Designing a minibinder against a Roseobacteraceae Clp protease

How can a small protein cover exposed hydrophobic side chains while also satisfying the charges and backbone groups beside them? That is the problem at this site on Clp protease from Roseobacteraceae, where strands bearing isoleucine, leucine and methionine lie among loops that mix acidic and nonpolar residues.

Target sequence: MPNRLTFATAQWQGETVLTLTGRIAEGDATRFNDYLESLEILPSQVYLNSPGGSVSDALTIGRALRAQSMNTVMSASDICLSACPYILAAGVTRIADPDAMIGVHQHYFGQNTVLPAFVAVEQIQRGQGEVMSYLQEMGVDPLIMQPALMTPSDEIYLLTPVEQSTYRLITNGEPA

Starting binder sequence: MTKQERLEAKYDEKWDELYAALLVASDARKYGKDTRKPNRELSRAYHAYLLALAELAGKPPFF

Structure prediction before any mutation:
């Protein structure tokens, strides 16, 4: 699994397809926007395989995808953990194979762990508010944050296909 | 083997263990099996992966 996002494009069934593979490193949103600007033909679909990473970069990437009306797709045995679901949420249409693995947990917002407790709490609450607004804007039920907030950052909660549909994270309907 | 190469090898090893644990936990949920042991193994593998990533990145773990 790459330690930072790898971008690739290919032709698939007459469409340009983009793949995002790897950990979402700090600065990957800038790299992603530069990559899109270098393309002559913008992709219509984005395939995701990511363990997550930077929430801030994930939200920025997601807004870039939505601005281009791209769809997000999860193939069989691909993963979308931690911050990756925010990129997945940005697809106008959101499709996941039943064997795709999607997971959520708590995030730490802010720059570093050396902050006074009340400053750290404020930053965390602001970050949760930003995520809540983002999810609503993307058409995902913000209640998906409930299992995420209940799951420690060193653990992962795997969403069932029913939960994926219930929260509207996936728009393709019933699991296969 | 350099320090960087050791850290990358450990990261790759812990990633492979995490992915295997994800498959087992996903399979147990999909087929209505007991999920307690698979979920414990997944949490252990995920924690180990996050530690290996933090060492490779030179940062304390936050996840």
């Amino acid at each position: 699994m790459p330690n930072r996002l790898t971008f690739a494009t290919a032709q698939w069934q007459g469409e340009t397809v983009l793949t995002l593979t790897g950990r979402i490193a700090e600065g990957d949103a800038t790299r992603f926007n530069d990559y899109l600007e270098s393309l002559e033909i913008l992709p219509s679909q984005v395939y995701l395989n990511s363990p997550g990473g930077s929430v801030s970069d994930a939200l920025t990437i997601g807004r870039a995808l939505r601005a281009q009306s791209m769809n997000t797709v999860m193939s069989a045995s691909d993963i979308c953990l931690s911050a990756c679901p925010y990129i997945l949420a940005a697809g106008v249409t959101r499709i996941a194979d039943p064997d795709a693995m999607i997971g959520v947990h708590q995030h730490y917002f802010g720059q570093n762990t050396v902050l006074p407790a009340f400053v750290a709490v404020e930053q965390i609450q602001r970050g949760q508010g930003e995520v809540m607004s983002y999810l609503q804007e993307m058409g995902v039920d913000p209640l998906i944050m409930q299992p995420a907030l209940m799951t420690p950052s060193d653990e992962i909660y795997l969403l069932t296909p029913v939960e994926q549909s219930t929260y509207r994270l996936i728009t393709n309907g019933e699991p296969a | 083997m350099t320090k960087q190469e050791r850290l990358e090898a450990k990261y790759d090893e812990k990633w492979d263990e995490l992915y295997a644990a994800l498959l087992v936990a996903s399979d147990a949920r999909k087929y209505g099996k007991d999920t307690r042991k698979p979920n414990r193994e997944l949490s252990r593998a995920y924690h180990a992966y996050l530690l290996a990533l933090a060492e490779l990145a030179g940062k304390p773990p936050f996840f």

The 63-residue binder meets the site with two helices and a tail loop. All structures and outcomes here are computed rather than measured, so real binding may differ. Each variant is made from the incumbent, the best design so far, and compared with it. Target residues are identified as such; all others belong to the binder.

1. What would you expect from tyrosine in place of Leu42 together with leucine in place of Phe62? Prediction: roughly unchanged binding, so the starting design stays. On helix 2, Tyr42 keeps contact with target Ile156 but trades target Leu158 for Glu155. In the tail, Leu62 rests on target Tyr108 as phenylalanine does. Ser43 gains a hydrogen bond to target Asp154 while Tyr46 and Leu50 lose some packing, so gains and losses may cancel.

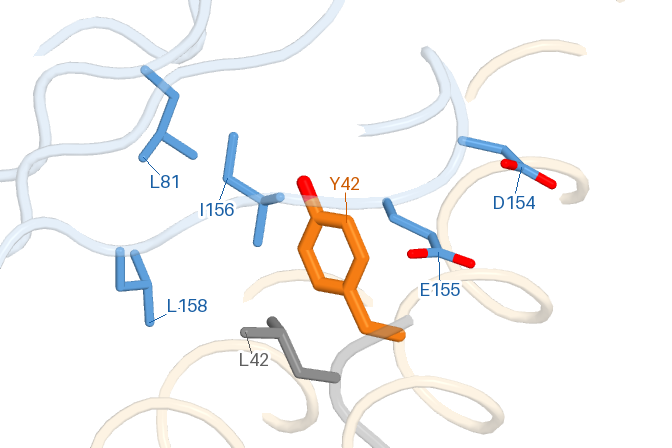
Tyrosine in place of Leu42 near target Glu155, Ile156 and Leu158, with the old side chain gray, the new one orange and target residues blue. Throughout, dashed lines are the polar contacts of just the one model drawn; only those that persist from model to model count as bonds in the text.

2. How would you rate glutamate in place of Leu56? Prediction: neutral, most likely, and it is not kept. Either side chain at this helix 2 position only grazes target Asn3. The salt bridge from Lys59 to target Glu26 disappears at no apparent cost.

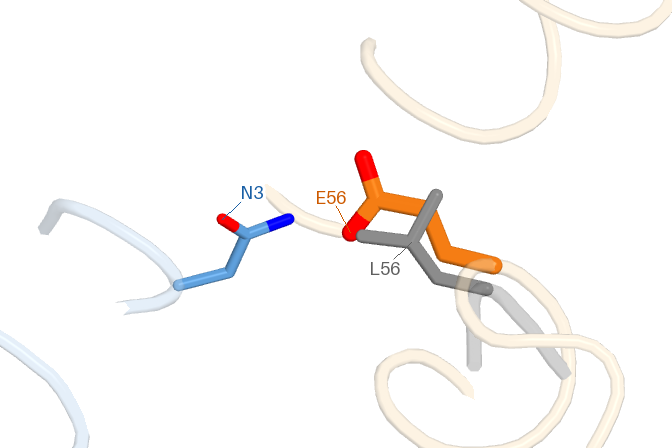
Glutamate in place of Leu56, beside target Asn3.

3. How does glycine in place of Leu56, with leucine in place of Phe63, compare with the incumbent? Prediction: it probably matches the incumbent, which stays. Neither new residue holds a contact with the target. The last tail residue gives up its packing and backbone hydrogen bond to target Ser153, which suggests that these add little.

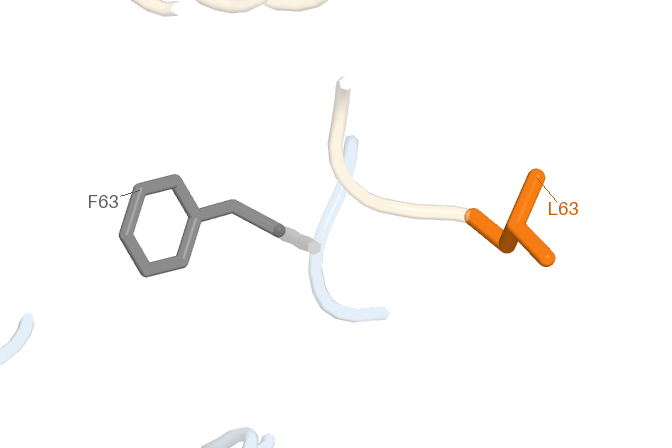
Leucine in place of Phe63, with the old binder laid onto the new pose and no target residue near enough to draw.

4. True or false: proline in place of Phe62 would outperform the incumbent? Prediction: true, and this variant becomes the incumbent. The aromatic contact with target Tyr108 gives way to a glancing touch on target Ser153, while Tyr19 gains packing on target Ser77. These contacts hardly explain the gain. Proline restricts the backbone and may steady the tail.

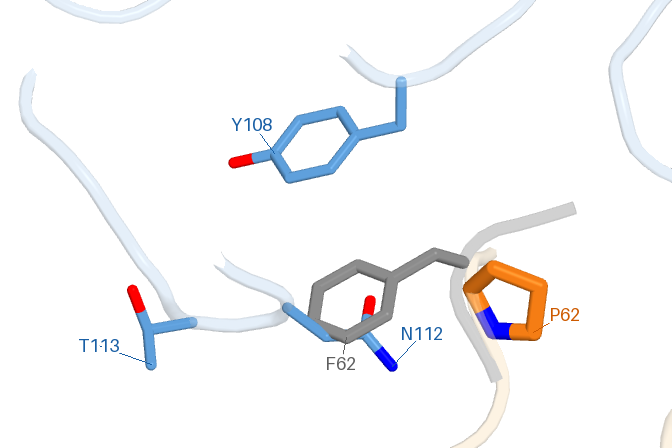
Proline in place of Phe62, with target Tyr108, Asn112 and Thr113.

5. Serine in place of Leu50: good idea or bad? Prediction: neither, really; binding holds steady and leucine stays. The smaller side chain on helix 2 nearly loses touch with target Asp154, and Ser43 picks up target Glu155. A leucine lying against a charged residue probably offers little hydrophobic benefit to lose.

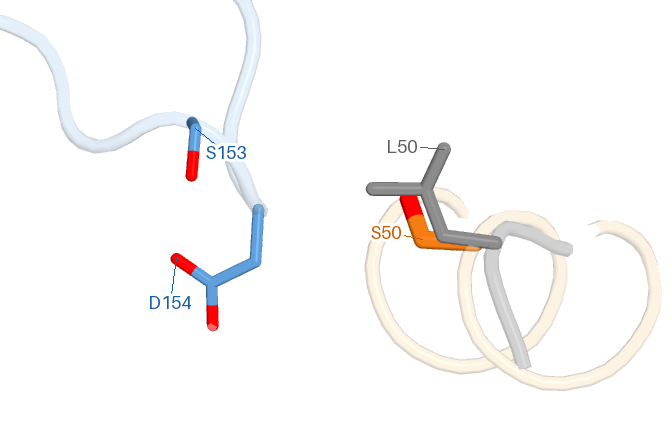
Serine in place of Leu50, near target Ser153 and Asp154.

6. What would you expect from isoleucine in place of Leu22 plus arginine in place of Tyr46? Prediction: much weaker binding, and both are dropped. In the incumbent, Leu22 on helix 1 nestles against target Leu81, Met101 and Leu158. Tyr46 on helix 2 hydrogen-bonds to target His105 and lies against target His105, Asp154 and Glu155. The variant cannot be placed reliably on the target, so its contacts are unknown, and this pair alone cannot show which mutation is responsible.

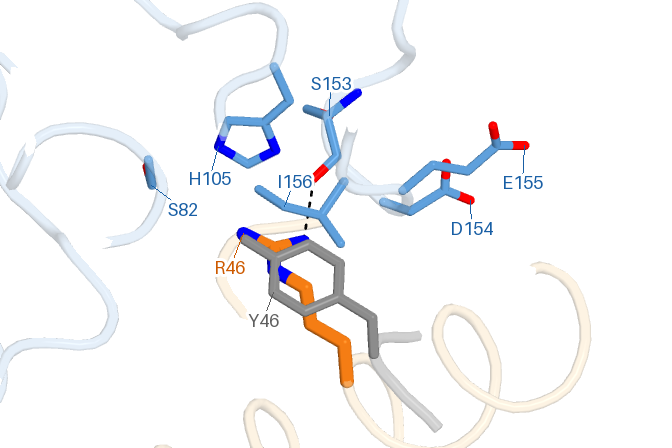
Arginine in place of Tyr46, with target Ser82, His105 and Ser153 through Ile156.

7. How would you rate threonine in place of Pro61? Prediction: most likely neutral, leaving the incumbent as it is. Pro61 merely brushes target Asn112, and threonine finds no lasting partner. This tail position seems to contribute little to the interface.

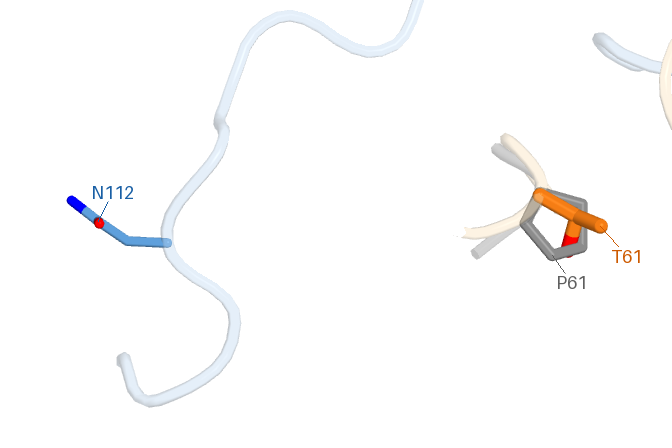
Threonine in place of Pro61, beside target Asn112.

8. How does phenylalanine in place of Tyr19 measure up to the incumbent? Prediction: probably a match, so tyrosine stays. Removing the hydroxyl from this helix 1 residue costs the hydrogen bond to the backbone of target Ser77, along with the packing there. The ring still covers target Ile79 and Met101, which may be its more useful job.

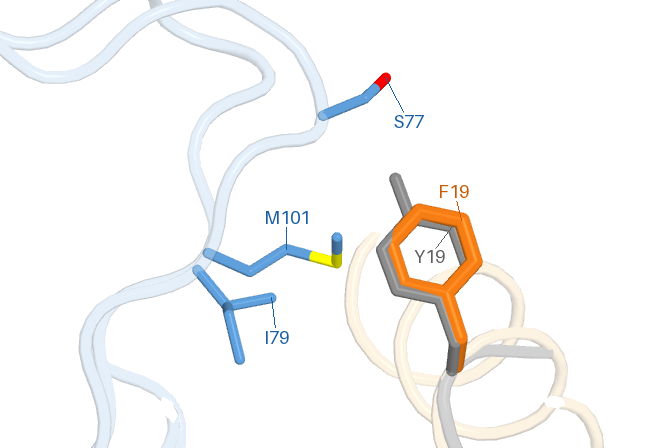
Phenylalanine in place of Tyr19, with target Ser77, Ile79 and Met101.

9. True or false: arginine in place of Tyr46, on its own, would beat the incumbent? Prediction: false; it underperforms and is dropped. Arginine reaches target Ile156 and hydrogen-bonds to the backbone of target Ser153, but abandons the tyrosine's contacts. Leu42 also leaves target Ile156 and Leu158, and His47 loses its hydrogen bond to target Asp154. The flat ring seems to seat helix 2 better than a flexible cation does, even beside acidic residues. The setback is smaller than in variant 6, suggesting that Ile22 adds harm there.

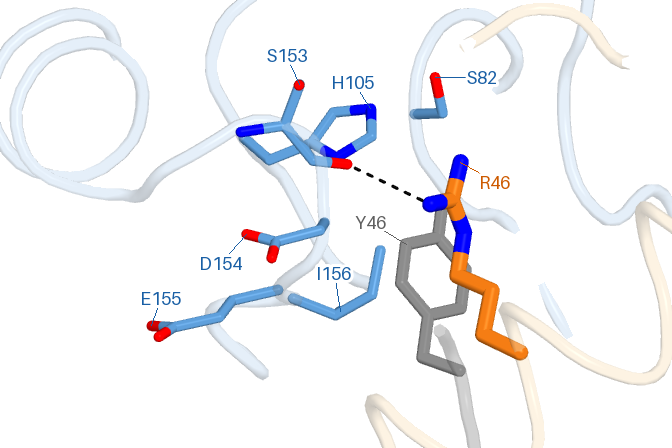
Arginine in place of Tyr46, near target His105, Ser153, Asp154 and Ile156.

10. Alanine in place of Tyr19 with isoleucine in place of Leu22: good idea or bad? Prediction: bad; binding drops sharply and neither is kept. Ala19 no longer reaches the target, Ile22 trades target Leu81 and Leu158 for Ile79, and Leu23 slips off target Met101. Losing the ring and branching position 22 closer to the backbone could both spoil the hydrophobic fit, but their effects are not separated.

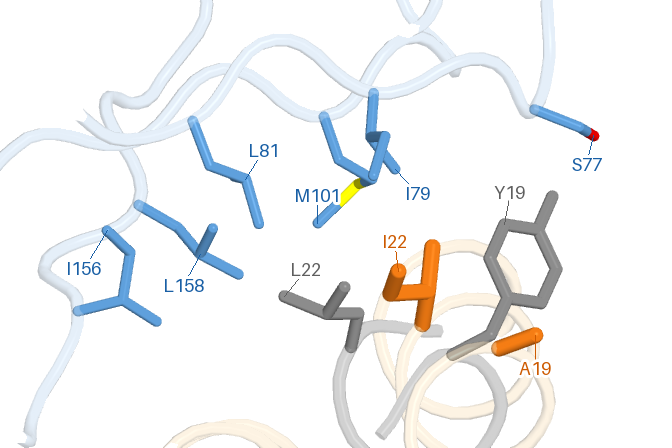
Alanine in place of Tyr19 and isoleucine in place of Leu22, with target Ile79, Leu81, Met101 and Leu158.

11. What would you expect from isoleucine in place of Tyr11? Prediction: about the same binding, with no change of incumbent. Isoleucine cannot supply the side-chain hydrogen bond from helix 1 to the backbone of target Met1, and Tyr19 loses packing on target Ser77. These may be dispensable, or offset by a new bond from the Pro62 backbone to target Ser153.

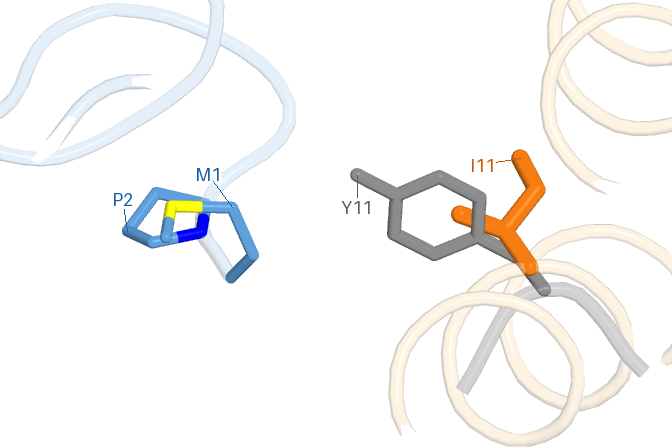
Isoleucine in place of Tyr11, near target Met1 and Pro2.

12. How would you rate phenylalanine in place of Leu42? Prediction: very harmful, most likely, so leucine stays. The ring retains target Ile156 and Leu158 and adds target Leu81. Helix 1 rearranges its contacts, however: Leu22 and Arg29 gain partners, while Trp15 loses target Pro51 and Tyr19 loses target Ser77. The ring may wedge in and disturb that helix. Size alone is an incomplete explanation, since variant 1 tolerates a tyrosine that lies toward target Glu155.

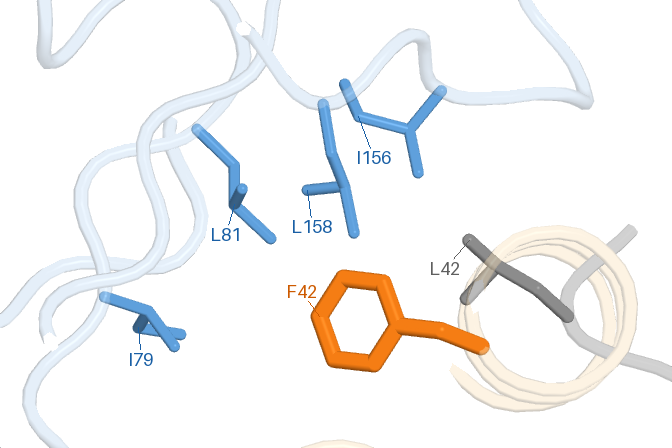
Phenylalanine in place of Leu42, with target Ile79, Leu81, Ile156 and Leu158.

13. How does glutamine in place of Arg29 compare with the incumbent? Prediction: it probably outperforms it, and is carried forward. This helix 1 position keeps its hydrogen bond to the backbone of target Leu158 and its contact with target Thr160, but stops packing against that leucine. A shorter, neutral donor may make the same bond at less cost in lost motion and hydration. Elsewhere, Ser43 meets target Glu155 and the Pro62 backbone bonds to target Ser153, while Tyr19 and Leu22 shed some packing, so the cause is uncertain.

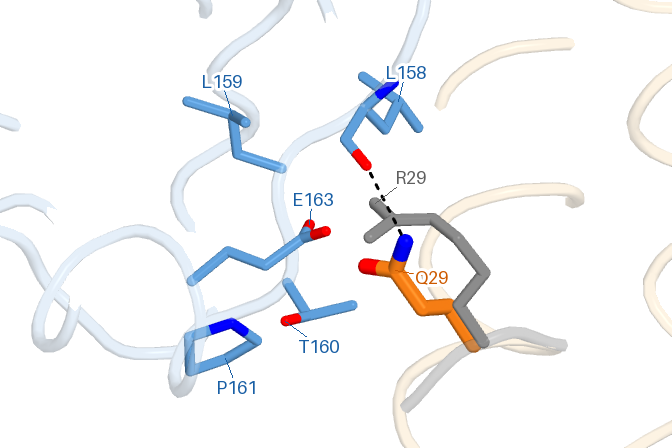
Glutamine in place of Arg29, with target Leu158 through Pro161 and Glu163.

14. True or false: asparagine in place of Pro62 would outperform the incumbent? Prediction: false; it does worse, and proline stays. In this incumbent, Pro62 leans on target Tyr108 and bonds through its backbone to target Ser153. Asparagine touches target Gln111 instead, and the salt bridge from Lys59 to target Glu26 breaks. This fits the idea that proline holds the tail in a useful shape.

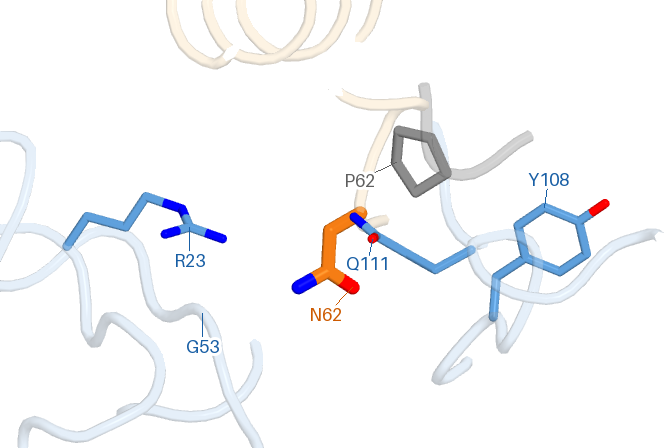
Asparagine in place of Pro62, with the old binder laid onto the new pose near target Arg23, Tyr108 and Gln111.

15. Phenylalanine in place of Trp15 with asparagine in place of Ser43: good idea or bad? Prediction: good; affinity rises and both join the incumbent. On helix 1, the smaller ring still covers target Met1, Pro51 and Ile79. On helix 2, Asn43 preserves serine's contact with target Glu155 and adds hydrogen bonds to that residue and to the backbone of target Ile156. Tyr49 gains target Pro51 as Pro62 leaves target Tyr108. The amide's longer reach is a plausible cause, but neither mutation is tested alone.

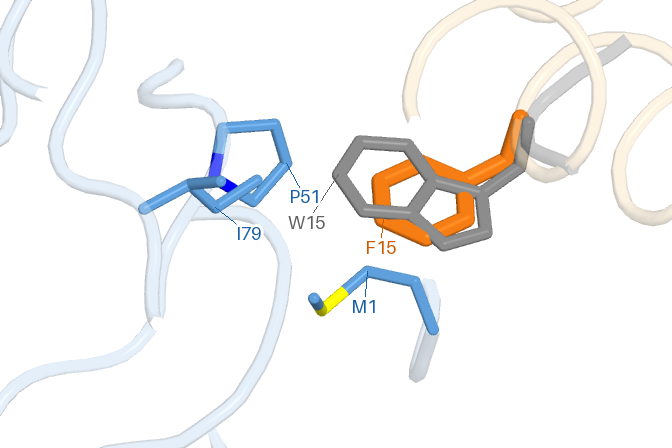
Phenylalanine in place of Trp15, with target Met1, Pro51 and Ile79.

16. What would you expect from methionine in place of Leu22? Prediction: roughly unchanged binding, so leucine remains. Methionine keeps target Leu81 and exchanges target Leu158 for Ile79 and Met101, while Lys30 gains a hydrogen bond to the backbone of target Pro98. A flexible, unbranched side chain apparently fills this hydrophobic patch about as well.

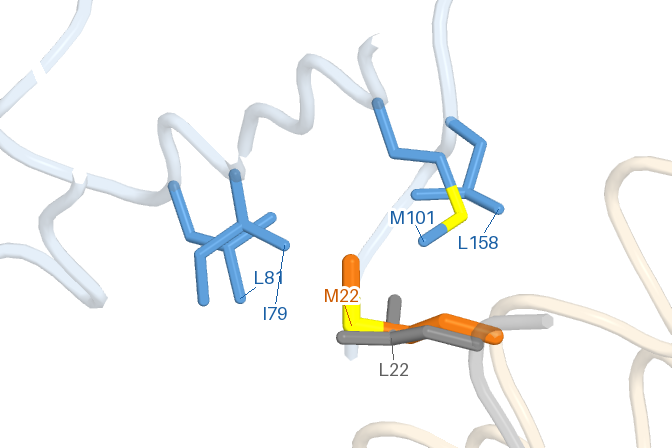
Methionine in place of Leu22, among target Ile79, Leu81, Met101 and Leu158.

17. How would you rate phenylalanine in place of Tyr49? Prediction: neutral, most likely, and it is not adopted. Either ring on helix 2 sits against target Pro51, so the hydroxyl seems unnecessary. New contacts from Tyr11 to target Pro2 and from Leu56 to target Asn3 bring no clear benefit.

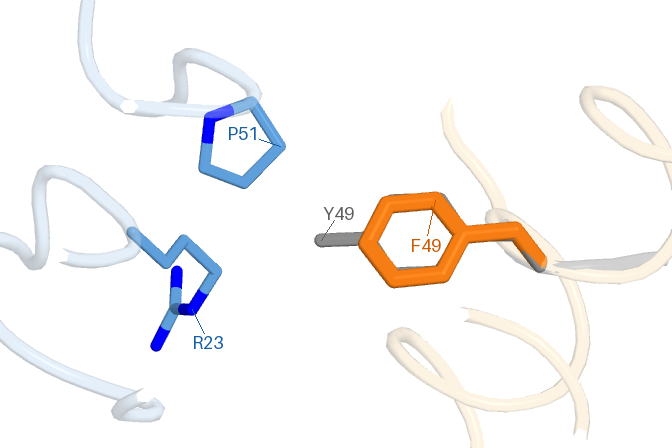
Phenylalanine in place of Tyr49, near target Arg23 and Pro51.

18. How does leucine in place of Lys33 fare against the incumbent? Prediction: it probably ties, and the incumbent stands. Neither residue holds a contact with the target from the loop between the helices, which may be why removing the charge matters little. Pro60 gains a contact with target Asn112.

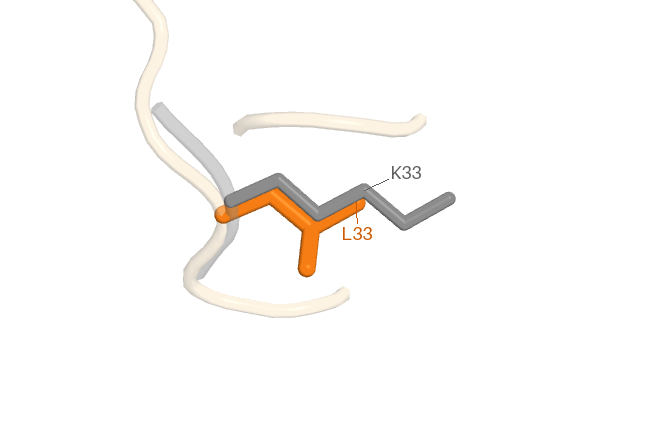
Leucine in place of Lys33, with no target residue close enough to show.

The best design overall is variant 15, which has a confidently modelled interface and is predicted to bind far better than the start. It carries phenylalanine in place of Trp15, glutamine in place of Arg29, asparagine in place of Ser43 and proline in place of Phe62.

Final binder sequence: MTKQERLEAKYDEKFDELYAALLVASDAQKYGKDTRKPNRELNRAYHAYLLALAELAGKPPPF

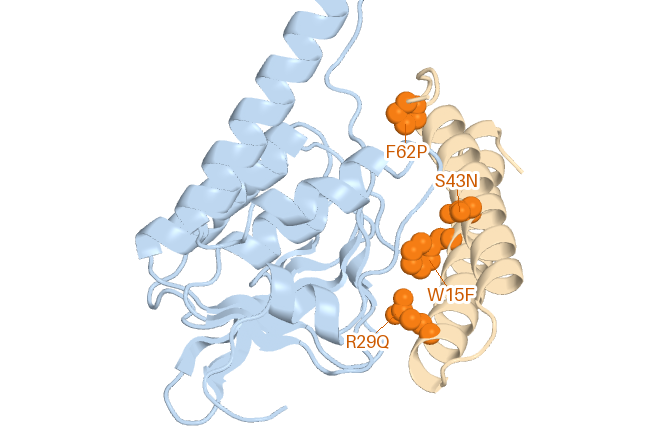
The final complex, with the target pale blue, the binder pale orange and side chains that differ from the start as orange spheres.

What does this target want? On helix 1, the predictions favor a hydrophobic face over target Ile79, Leu81 and Met101, with rings at 15 and 19 and leucine or methionine at 22. Glutamine is favored at 29 to bond with the backbone of target Leu158. On helix 2, they favor Leu42 against target Ile156 and Leu158, Tyr46 against target His105, and hydrogen bonds from Asn43 and His47 to the target's acidic loop, although Asn43 is only assessed alongside Phe15 and His47 is never varied. In the tail, they favor proline at 62.

Positions 11, 33, 49, 50, 56, 61 and 63 tolerate the mutations tried. The predictions argue against phenylalanine at 42, arginine at 46, asparagine at 62, and isoleucine at 22 paired with either alanine at 19 or arginine at 46.